# Antibody Fv variants against a bacterial MmcQ-like protein

An aspartate on an acidic helix stood out in the binding site of the bacterial MmcQ-like protein: in the starting antibody Fv, it formed salt bridges with lysines from both the heavy chain (HC) and the light chain (LC). All structures and binding changes described here were predicted by computation, not observed in experiments.

Target sequence: MRDPIMAYCLSKKGALEDYPFGPLPVVMKVGGKMFALLTIADQKVSHISLKCDPVIAANLREQHEAVQPGYHLNKKHWNTVTIDGSLSEADLQDMIDHSYDLVLNTLPKAKRLAITQRLVSLDGEAT

Starting design: VH: QVQLVQSGAEVKKPGASVKVSCKASGYTFTDYDMNWVRQAPRQGLEWMGMIRPAYGITRYAQKFKDRVTMTRDTSTSTVYMELSSLRSEDTAVYYCARQVNATDRGKAFDYWGQGTLVTVSS VL: DIVMTQTPLSLSVTPGQPASISCRSSESLVGIPGNTKLYWYLHKPGQPPQLLIYLASNRASGVPDRFSGSGSGTDFTLKISRVEAEDVGVYYCMQNKQGLATFGGGTKVEIK

Backbone model:
Amino acid sequence: MRDPIMAYCLSKKGALEDYPFGPLPVVMKVGGKMFALLTIADQKVSHISLKCDPVIAANLREQHEAVQPGYHLNKKHWNTVTIDGSLSEADLQDMIDHSYDLVLNTLPKAKRLAITQRLVSLDGEAT
Amino acid sequence: QVQLVQSGAEVKKPGASVKVSCKASGYTFTDYDMNWVRQAPRQGLEWMGMIRPAYGITRYAQKFKDRVTMTRDTSTSTVYMELSSLRSEDTAVYYCARQVNATDRGKAFDYWGQGTLVTVSS
Amino acid sequence: DIVMTQTPLSLSVTPGQPASISCRSSESLVGIPGNTKLYWYLHKPGQPPQLLIYLASNRASGVPDRFSGSGSGTDFTLKISRVEAEDVGVYYCMQNKQGLATFGGGTKVEIK
């Protein structure tokens, strides 16, 4: 049985797990770029590092003790989140979505469209 | 084109169970969550729960937690909602609804099935 | 659970006139990354519900611009600038901030 946080990351369109640093952290990528790094302890995700808009990242760190500057990552653009129950599952999913979308939007347009296609189907305004 | 097609109407007796299906097409089934929402006669919409098809992870409204089971079959792109120990107040139209999970669209229910009438009567 | 309260319970509107529907949540719907987890649906007679507004103020694809959503925190409004016959139905607000969605009680809109 997969950890719910890990399963949620993998549910994002085009998400792939990778192990560039050995068995841990588990790295979630879209279009070859990282959007989440997961530390596993006792078969559960203990920490997740996520990309975040710098202003939002600073606000989250101020509001939540569990949210700290990215561990071994660019501290302006990444947070590391301790999974200690203080953030709800829904909050964590929102943070994963934010990170995924930030990374997806750094990809060339053709690559982004090839991965998602959901922008076309969701809006119904395909060009 | 996204479509959610539900199974047909059912008539059940109190104490029985009902299993409603929702077949998805026109998109990658495992990329979106599926919700179940019901509407009893002259009542509003009531959320029952959701399933994430990729790994079968579920969340249920507290009211239904002990009586509802949601499952999926990824080979047929179909989700199921089973409600047990039926009562007359479970008479309702049951809808499946696809959930978007994206920052710019939030967690909207963007496409809905046609609804399945379940009638519980003695 | 977050309680969603809609008012009024029903509206009877002369065609071409505006309509306004209120929705109030028991707690703030502002979530991560700062957007508001509030949605509006229209349930027309004989059809499944349809998404009108997402994240409080954004129109879903194909929704006419006479529909607008506004509000923040706990108080939200759906406005129809000129009600048309096709707008008849029951309007619901929904929150999905914490992954346990809840709906308002609904507002029935009729043409008089």

Numbering runs sequentially along each chain, and residues without an HC or LC label belong to the target. Each trial was built on and compared with the reference, the best design up to that point.

Trial 1. HC Thr103Arg replaced a CDR-H3 threonine that hydrogen-bonded to the backbone of Asp97 and His98, and both bonded to and packed against Asp101. The predicted effect was a far looser hold on the target. The variant could not be placed reliably. A long arginine probably could not reproduce the close hydrogen bonding of threonine, however suitable its charge looked.

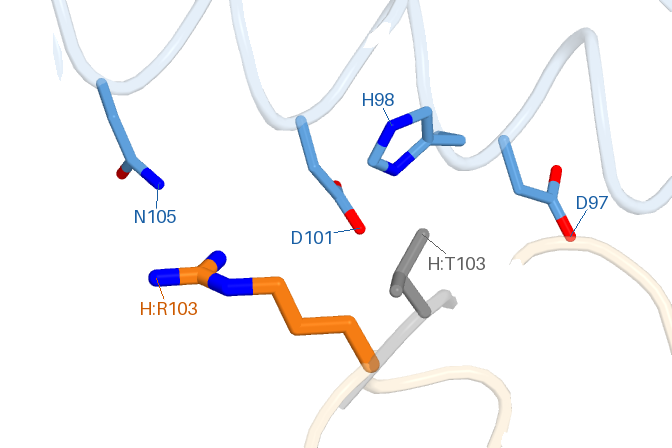
HC Thr103Arg, with the old side chain in gray, the new one in orange, and target Asp97, His98, Asp101 and Asn105 in blue. Throughout, dashed lines are the polar contacts of just the one model drawn; the text follows the consensus of the predictions, so the two can differ.

Trial 2. HC Tyr32Gln altered a CDR-H1 tyrosine that only grazed Arg118. The mutation seemed to hurt predicted binding badly, and no dependable binding geometry emerged. So slight a contact did not explain the loss, though the ring may have supported the shape of the loop.

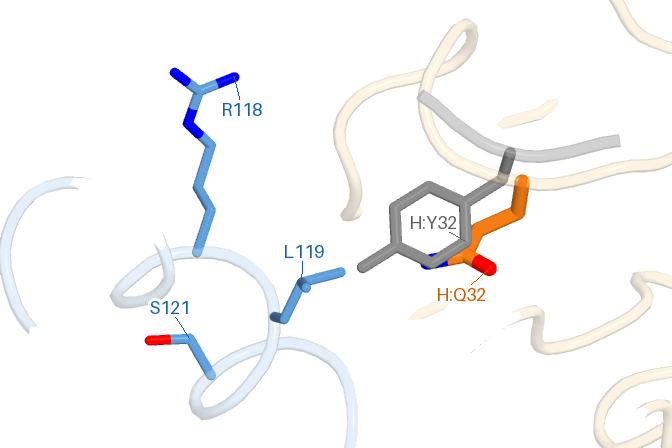
HC Tyr32Gln, with target Arg118, Leu119 and Ser121.

Trial 3. HC Arg59His, LC Lys37Arg and LC Ser61Thr changed residues that, respectively, formed a salt bridge with Glu89, formed one with Asp94, and lay against Asp123. The set was evaluated for binding, and the computed call was strongly unfavorable. The new contacts were uncertain. Histidine, shorter and mostly uncharged, was probably a poor partner for Glu89, but its effect was not isolated.

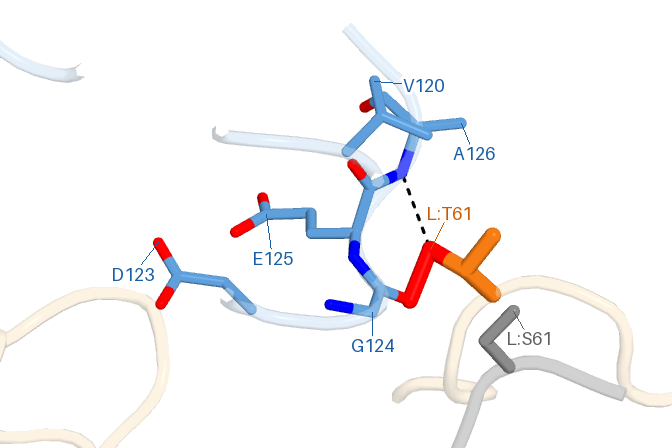
LC Ser61Thr, with target Val120, Asp123 and Glu125.

Trial 4. LC Gly99Arg added a side chain where a CDR-L3 glycine had just brushed Ala90. This form of the binder was predicted to grip the target much less tightly. It yielded no trustworthy complex. There may have been no room for arginine, or the loop may have needed the backbone freedom of glycine.

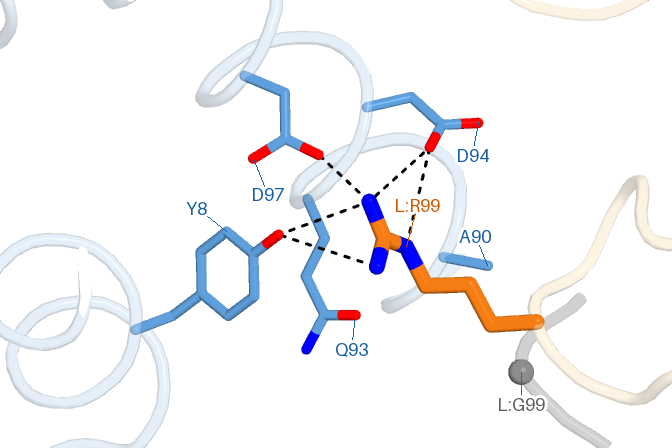
LC Gly99Arg, with target Ala90, Gln93, Asp94 and Asp97.

Trial 5. HC Arg59Lys, HC Arg105Val and LC Ile32Arg came together. HC Arg59 had paired with Glu89, HC Arg105 had rested on Leu122, and LC Ile32 had nestled among Leu60, Asp91, Asp94 and Met95. Versus the reference, the variant was expected to bind far worse, and its placement was unresolved. Forcing a charge against the nonpolar Leu60 and Met95 was one plausible cause.

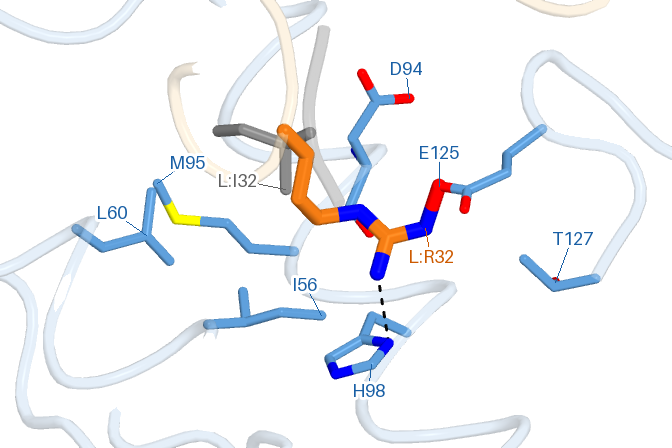
LC Ile32Arg, with target Ile56, Leu60, Asp94 and Met95.

Trial 6. LC Ile32Leu, LC Lys37Ala and LC Ser61Asn changed the isoleucine on the Leu60 and Met95 patch, the lysine paired with Asp94, and the serine against Asp123. After these mutations, the binder showed a large loss in computed affinity. No convincing arrangement was found. Alanine could not have kept the salt bridge, making it a likely contributor, although the different branching of leucine may also have mattered.

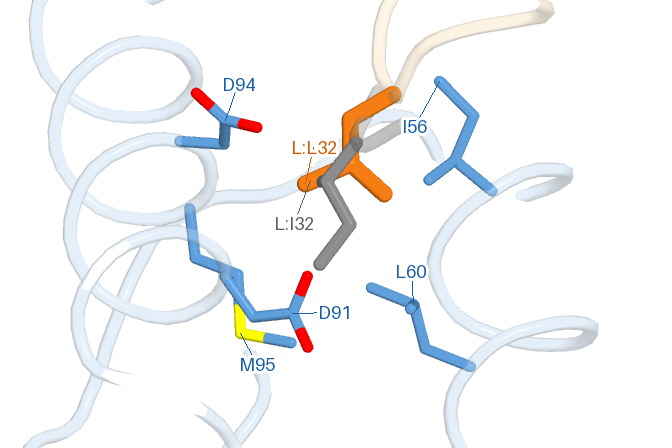
LC Ile32Leu, with target Leu60, Asp91, Asp94 and Met95.

Trial 7. HC Arg59Ala, LC Ile32Thr and LC Pro33Asn replaced the partner of Glu89, the same isoleucine, and a proline that sat against Ile56 and His98. The modelled effect was a much looser hold, with no well-defined complex. Removing a charge pair while making CDR-L1 more polar may have weakened separate parts of the interface at once.

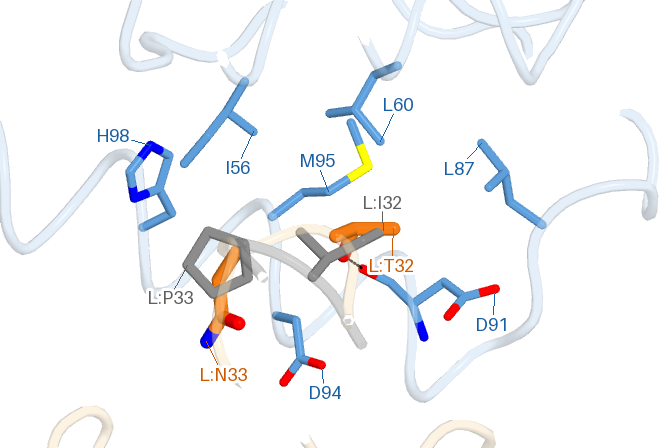
LC Ile32Thr and LC Pro33Asn, with target Ile56, Leu60, Met95 and His98.

Trial 8. LC Pro33Leu changed only the proline that touched Ile56 and His98. The mutation seemed to help predicted binding greatly, and the variant replaced the starting design as the reference. The leucine packed against Asp94 and His98. Meanwhile, LC Ile32 lost contact with Asp94, and HC Thr103 lost its bond to the Asp97 backbone and its packing against Asp101. A larger nonpolar side chain, or a backbone freed from the proline ring, may have fitted the helix well enough to outweigh those losses.

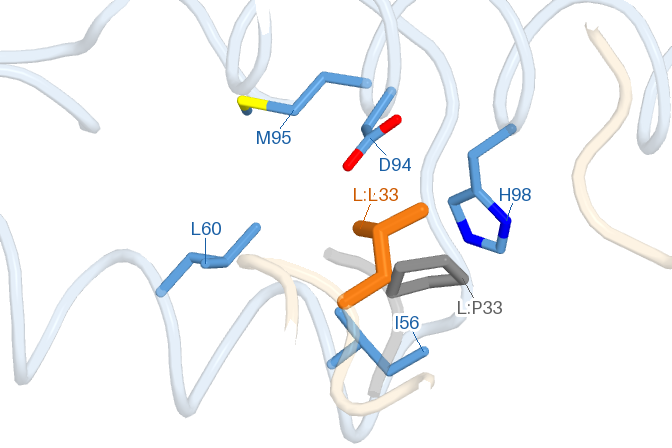
LC Pro33Leu, with target Ile56, Asp94 and His98.

Trial 9. HC Thr28Met, HC Ala54Phe and HC Tyr55Asp were combined. The threonine had made no lasting contact, the alanine had grazed Ser11, and the tyrosine had lain against Arg2, Ala7 and Leu10. The computed call on binding was favorable, and all three entered the reference. The Fv shifted on the target. HC Met28 packed against Arg118, which also gained a salt bridge with HC Asp31, while HC Phe54 covered Leu10 and Ser11, and HC Asp55 only brushed Ala7. Together, the new contacts probably more than repaid the loss of the tyrosine.

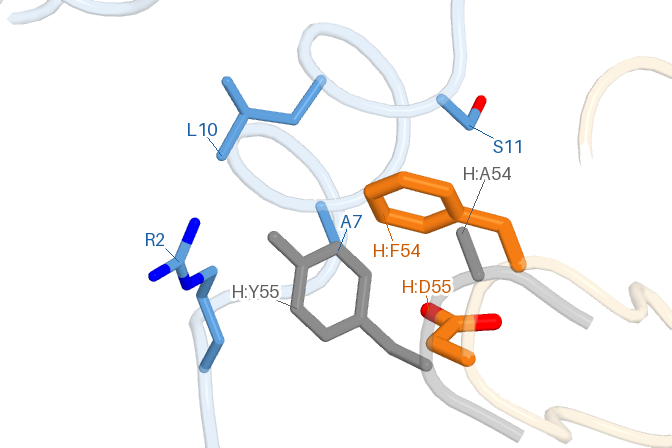
HC Tyr55Asp and HC Ala54Phe, with target Arg2, Ala7, Leu10 and Ser11.

Trial 10. HC Ala102Asp, HC Asp104Tyr and HC Lys107Arg all fell in CDR-H3. The alanine had lightly touched Asp97 and Asp101, the aspartate had sat near the likewise negative Asp101, and the lysine by now only skimmed Gln93 and Asp94. This form was predicted to grip more tightly and became the reference. HC Tyr104 packed against Asp101 and hydrogen-bonded to Asn105, HC Arg107 formed salt bridges with Asp94 and Asp97, and HC Thr103 regained its packing against Asp101. The broad charged head of arginine probably suited aspartates a helical turn apart. HC Asp102 brought a new negative charge near Asp101, so it may merely have been tolerated.

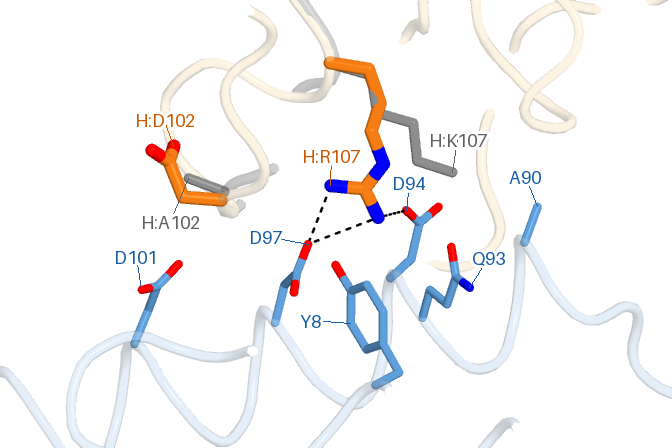
HC Lys107Arg and HC Ala102Asp, with target Gln93, Asp94, Asp97 and Asp101.

Trial 11. HC Phe54Val, HC Arg59Asn and HC Arg107Ser replaced the ring on Leu10 and Ser11, the partner of Glu89, and the bridge to Asp94 and Asp97. Versus the reference, the variant was modelled as binding worse. The valine kept only Ser11, and neither the asparagine nor the serine held a stable contact. Lost charge pairing and reduced packing probably shared the blame.

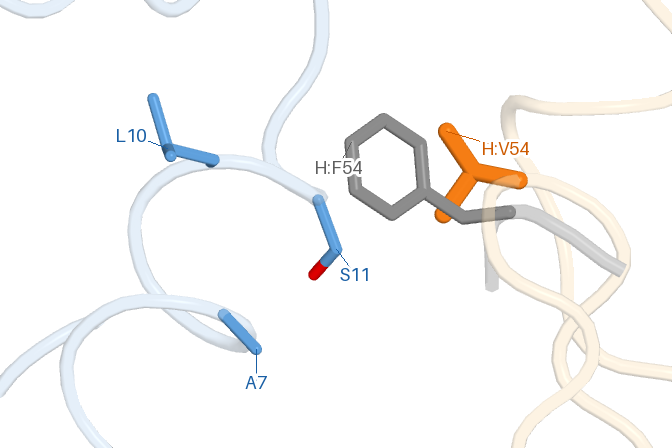
HC Phe54Val, with target Ala7, Leu10 and Ser11.

Trial 12. HC Tyr27Phe, HC Asp102Tyr and LC Ile32Val changed a tyrosine that grazed Val120, the aspartate near Asp101, and the isoleucine now against Leu60, His64, Asp91 and Met95. Afterward, the binder showed a loss in predicted affinity. HC Phe27 made no persistent contact, HC Tyr102 only skimmed Asp97 and Leu119, and LC Val32 no longer reached His64. The Fv moved, letting HC Arg107 bond to the Ala90 backbone and LC Leu33 meet Met95. However, Arg118 lost its packing with HC Met28 and its salt bridge with HC Asp31, and Lys13 lost a hydrogen bond from HC Tyr32. These CDR-H1 losses may have outweighed any relief of charge repulsion.

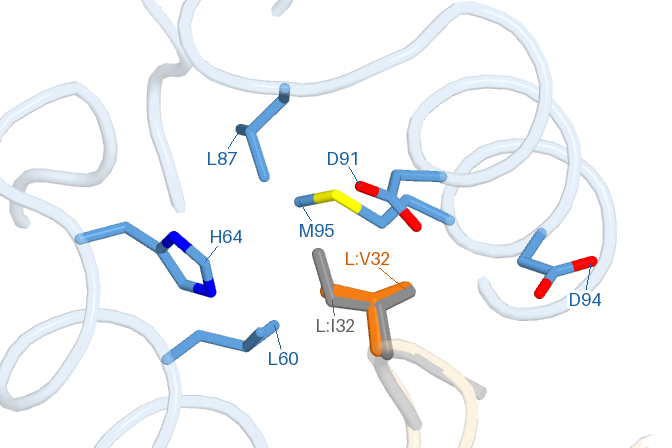
LC Ile32Val, with target Leu60, His64, Asp91 and Met95.

Trial 13. HC Phe54Leu, HC Asp102Phe and HC Tyr104Asp replaced the ring on Leu10 and Ser11, the aspartate near Asp101, and the tyrosine engaging Asp101 and Asn105. The predicted effect was a far looser hold. In a shifted complex, HC Leu54 reached only Ser11, HC Phe102 brushed Lys12 and Asp97, HC Asp104 found no stable partner, and HC Met28 left Arg118. Trading tyrosine for a short, negative side chain by an acidic helix was probably part of the cost.

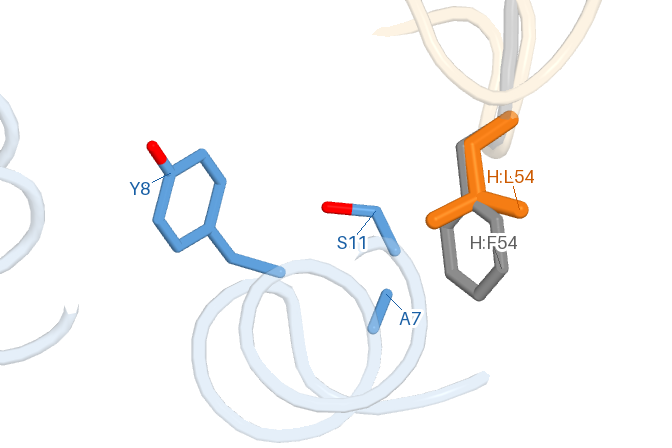
HC Phe54Leu, with the old binder overlaid on the new pose, and target Ala7, Tyr8 and Ser11.

Trial 14. HC Arg59Asn, HC Tyr104Ser and HC Arg107Met changed the partners of Glu89, of Asp101 and Asn105, and of Asp94 and Asp97. The set seemed to hurt computed binding severely. The asparagine and serine made no lasting contacts, the methionine only grazed Gln93 and Asp94, and HC Thr103 stopped packing against Asp101. Methionine offered length without charge. Trial 11 had removed the same arginines at less cost, which suggested, without proving, that HC Tyr104 was especially valuable.

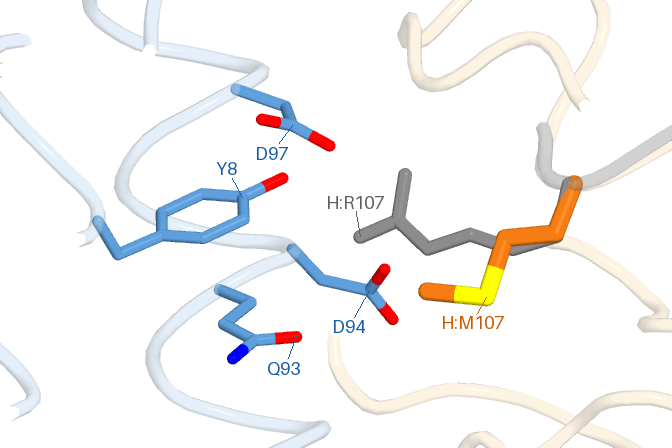
HC Arg107Met, with target Tyr8, Gln93, Asp94 and Asp97.

The best design overall came from trial 10 and was predicted to bind far better than the start, with a confidently modelled interface. It carried LC Pro33Leu and the HC mutations Thr28Met, Ala54Phe, Tyr55Asp, Ala102Asp, Asp104Tyr and Lys107Arg.

Final design: VH: QVQLVQSGAEVKKPGASVKVSCKASGYMFTDYDMNWVRQAPRQGLEWMGMIRPFDGITRYAQKFKDRVTMTRDTSTSTVYMELSSLRSEDTAVYYCARQVNDTYRGRAFDYWGQGTLVTVSS VL: DIVMTQTPLSLSVTPGQPASISCRSSESLVGILGNTKLYWYLHKPGQPPQLLIYLASNRASGVPDRFSGSGSGTDFTLKISRVEAEDVGVYYCMQNKQGLATFGGGTKVEIK

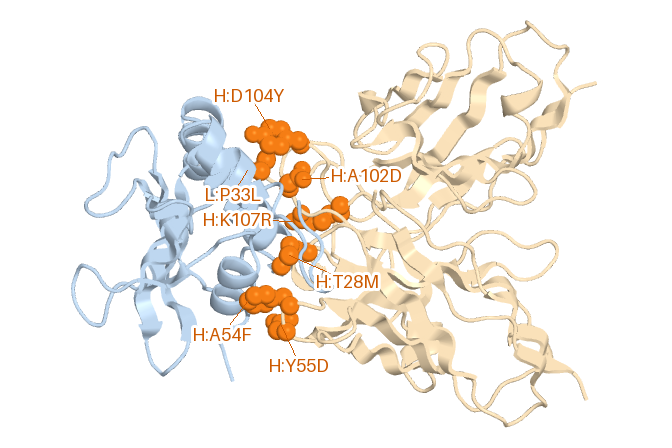
The whole final complex, with the target in pale blue, the binder in pale orange, and side chains that differ from the start as orange spheres.

Along the acidic helix, the predictions favored long, positive side chains: HC Arg59 for Glu89, LC Lys37 for Asp94, and HC Arg107 for Asp94 and Asp97. Around Asp101 and Asn105, they favored neutral hydrogen bonders, the compact HC Thr103 and the aromatic HC Tyr104. Elsewhere they preferred nonpolar packing: LC Ile32 against Leu60 and Met95, LC Leu33 against His98, HC Phe54 over Leu10 and Ser11, and HC Met28 along Arg118, with HC Asp31 and HC Tyr32 holding Arg118 and Lys13. Only LC Pro33Leu was an improvement tested alone, so most of these preferences rested on grouped mutations. The predictions argued against arginine at HC 103 or LC 99 despite the nearby acids, and against glutamine at HC 32. More tentatively, they disfavored polar residues at LC 32 and LC 33, aromatic rings at HC 102, smaller side chains at HC 54 and HC 104, and removal of the charges paired with the helix.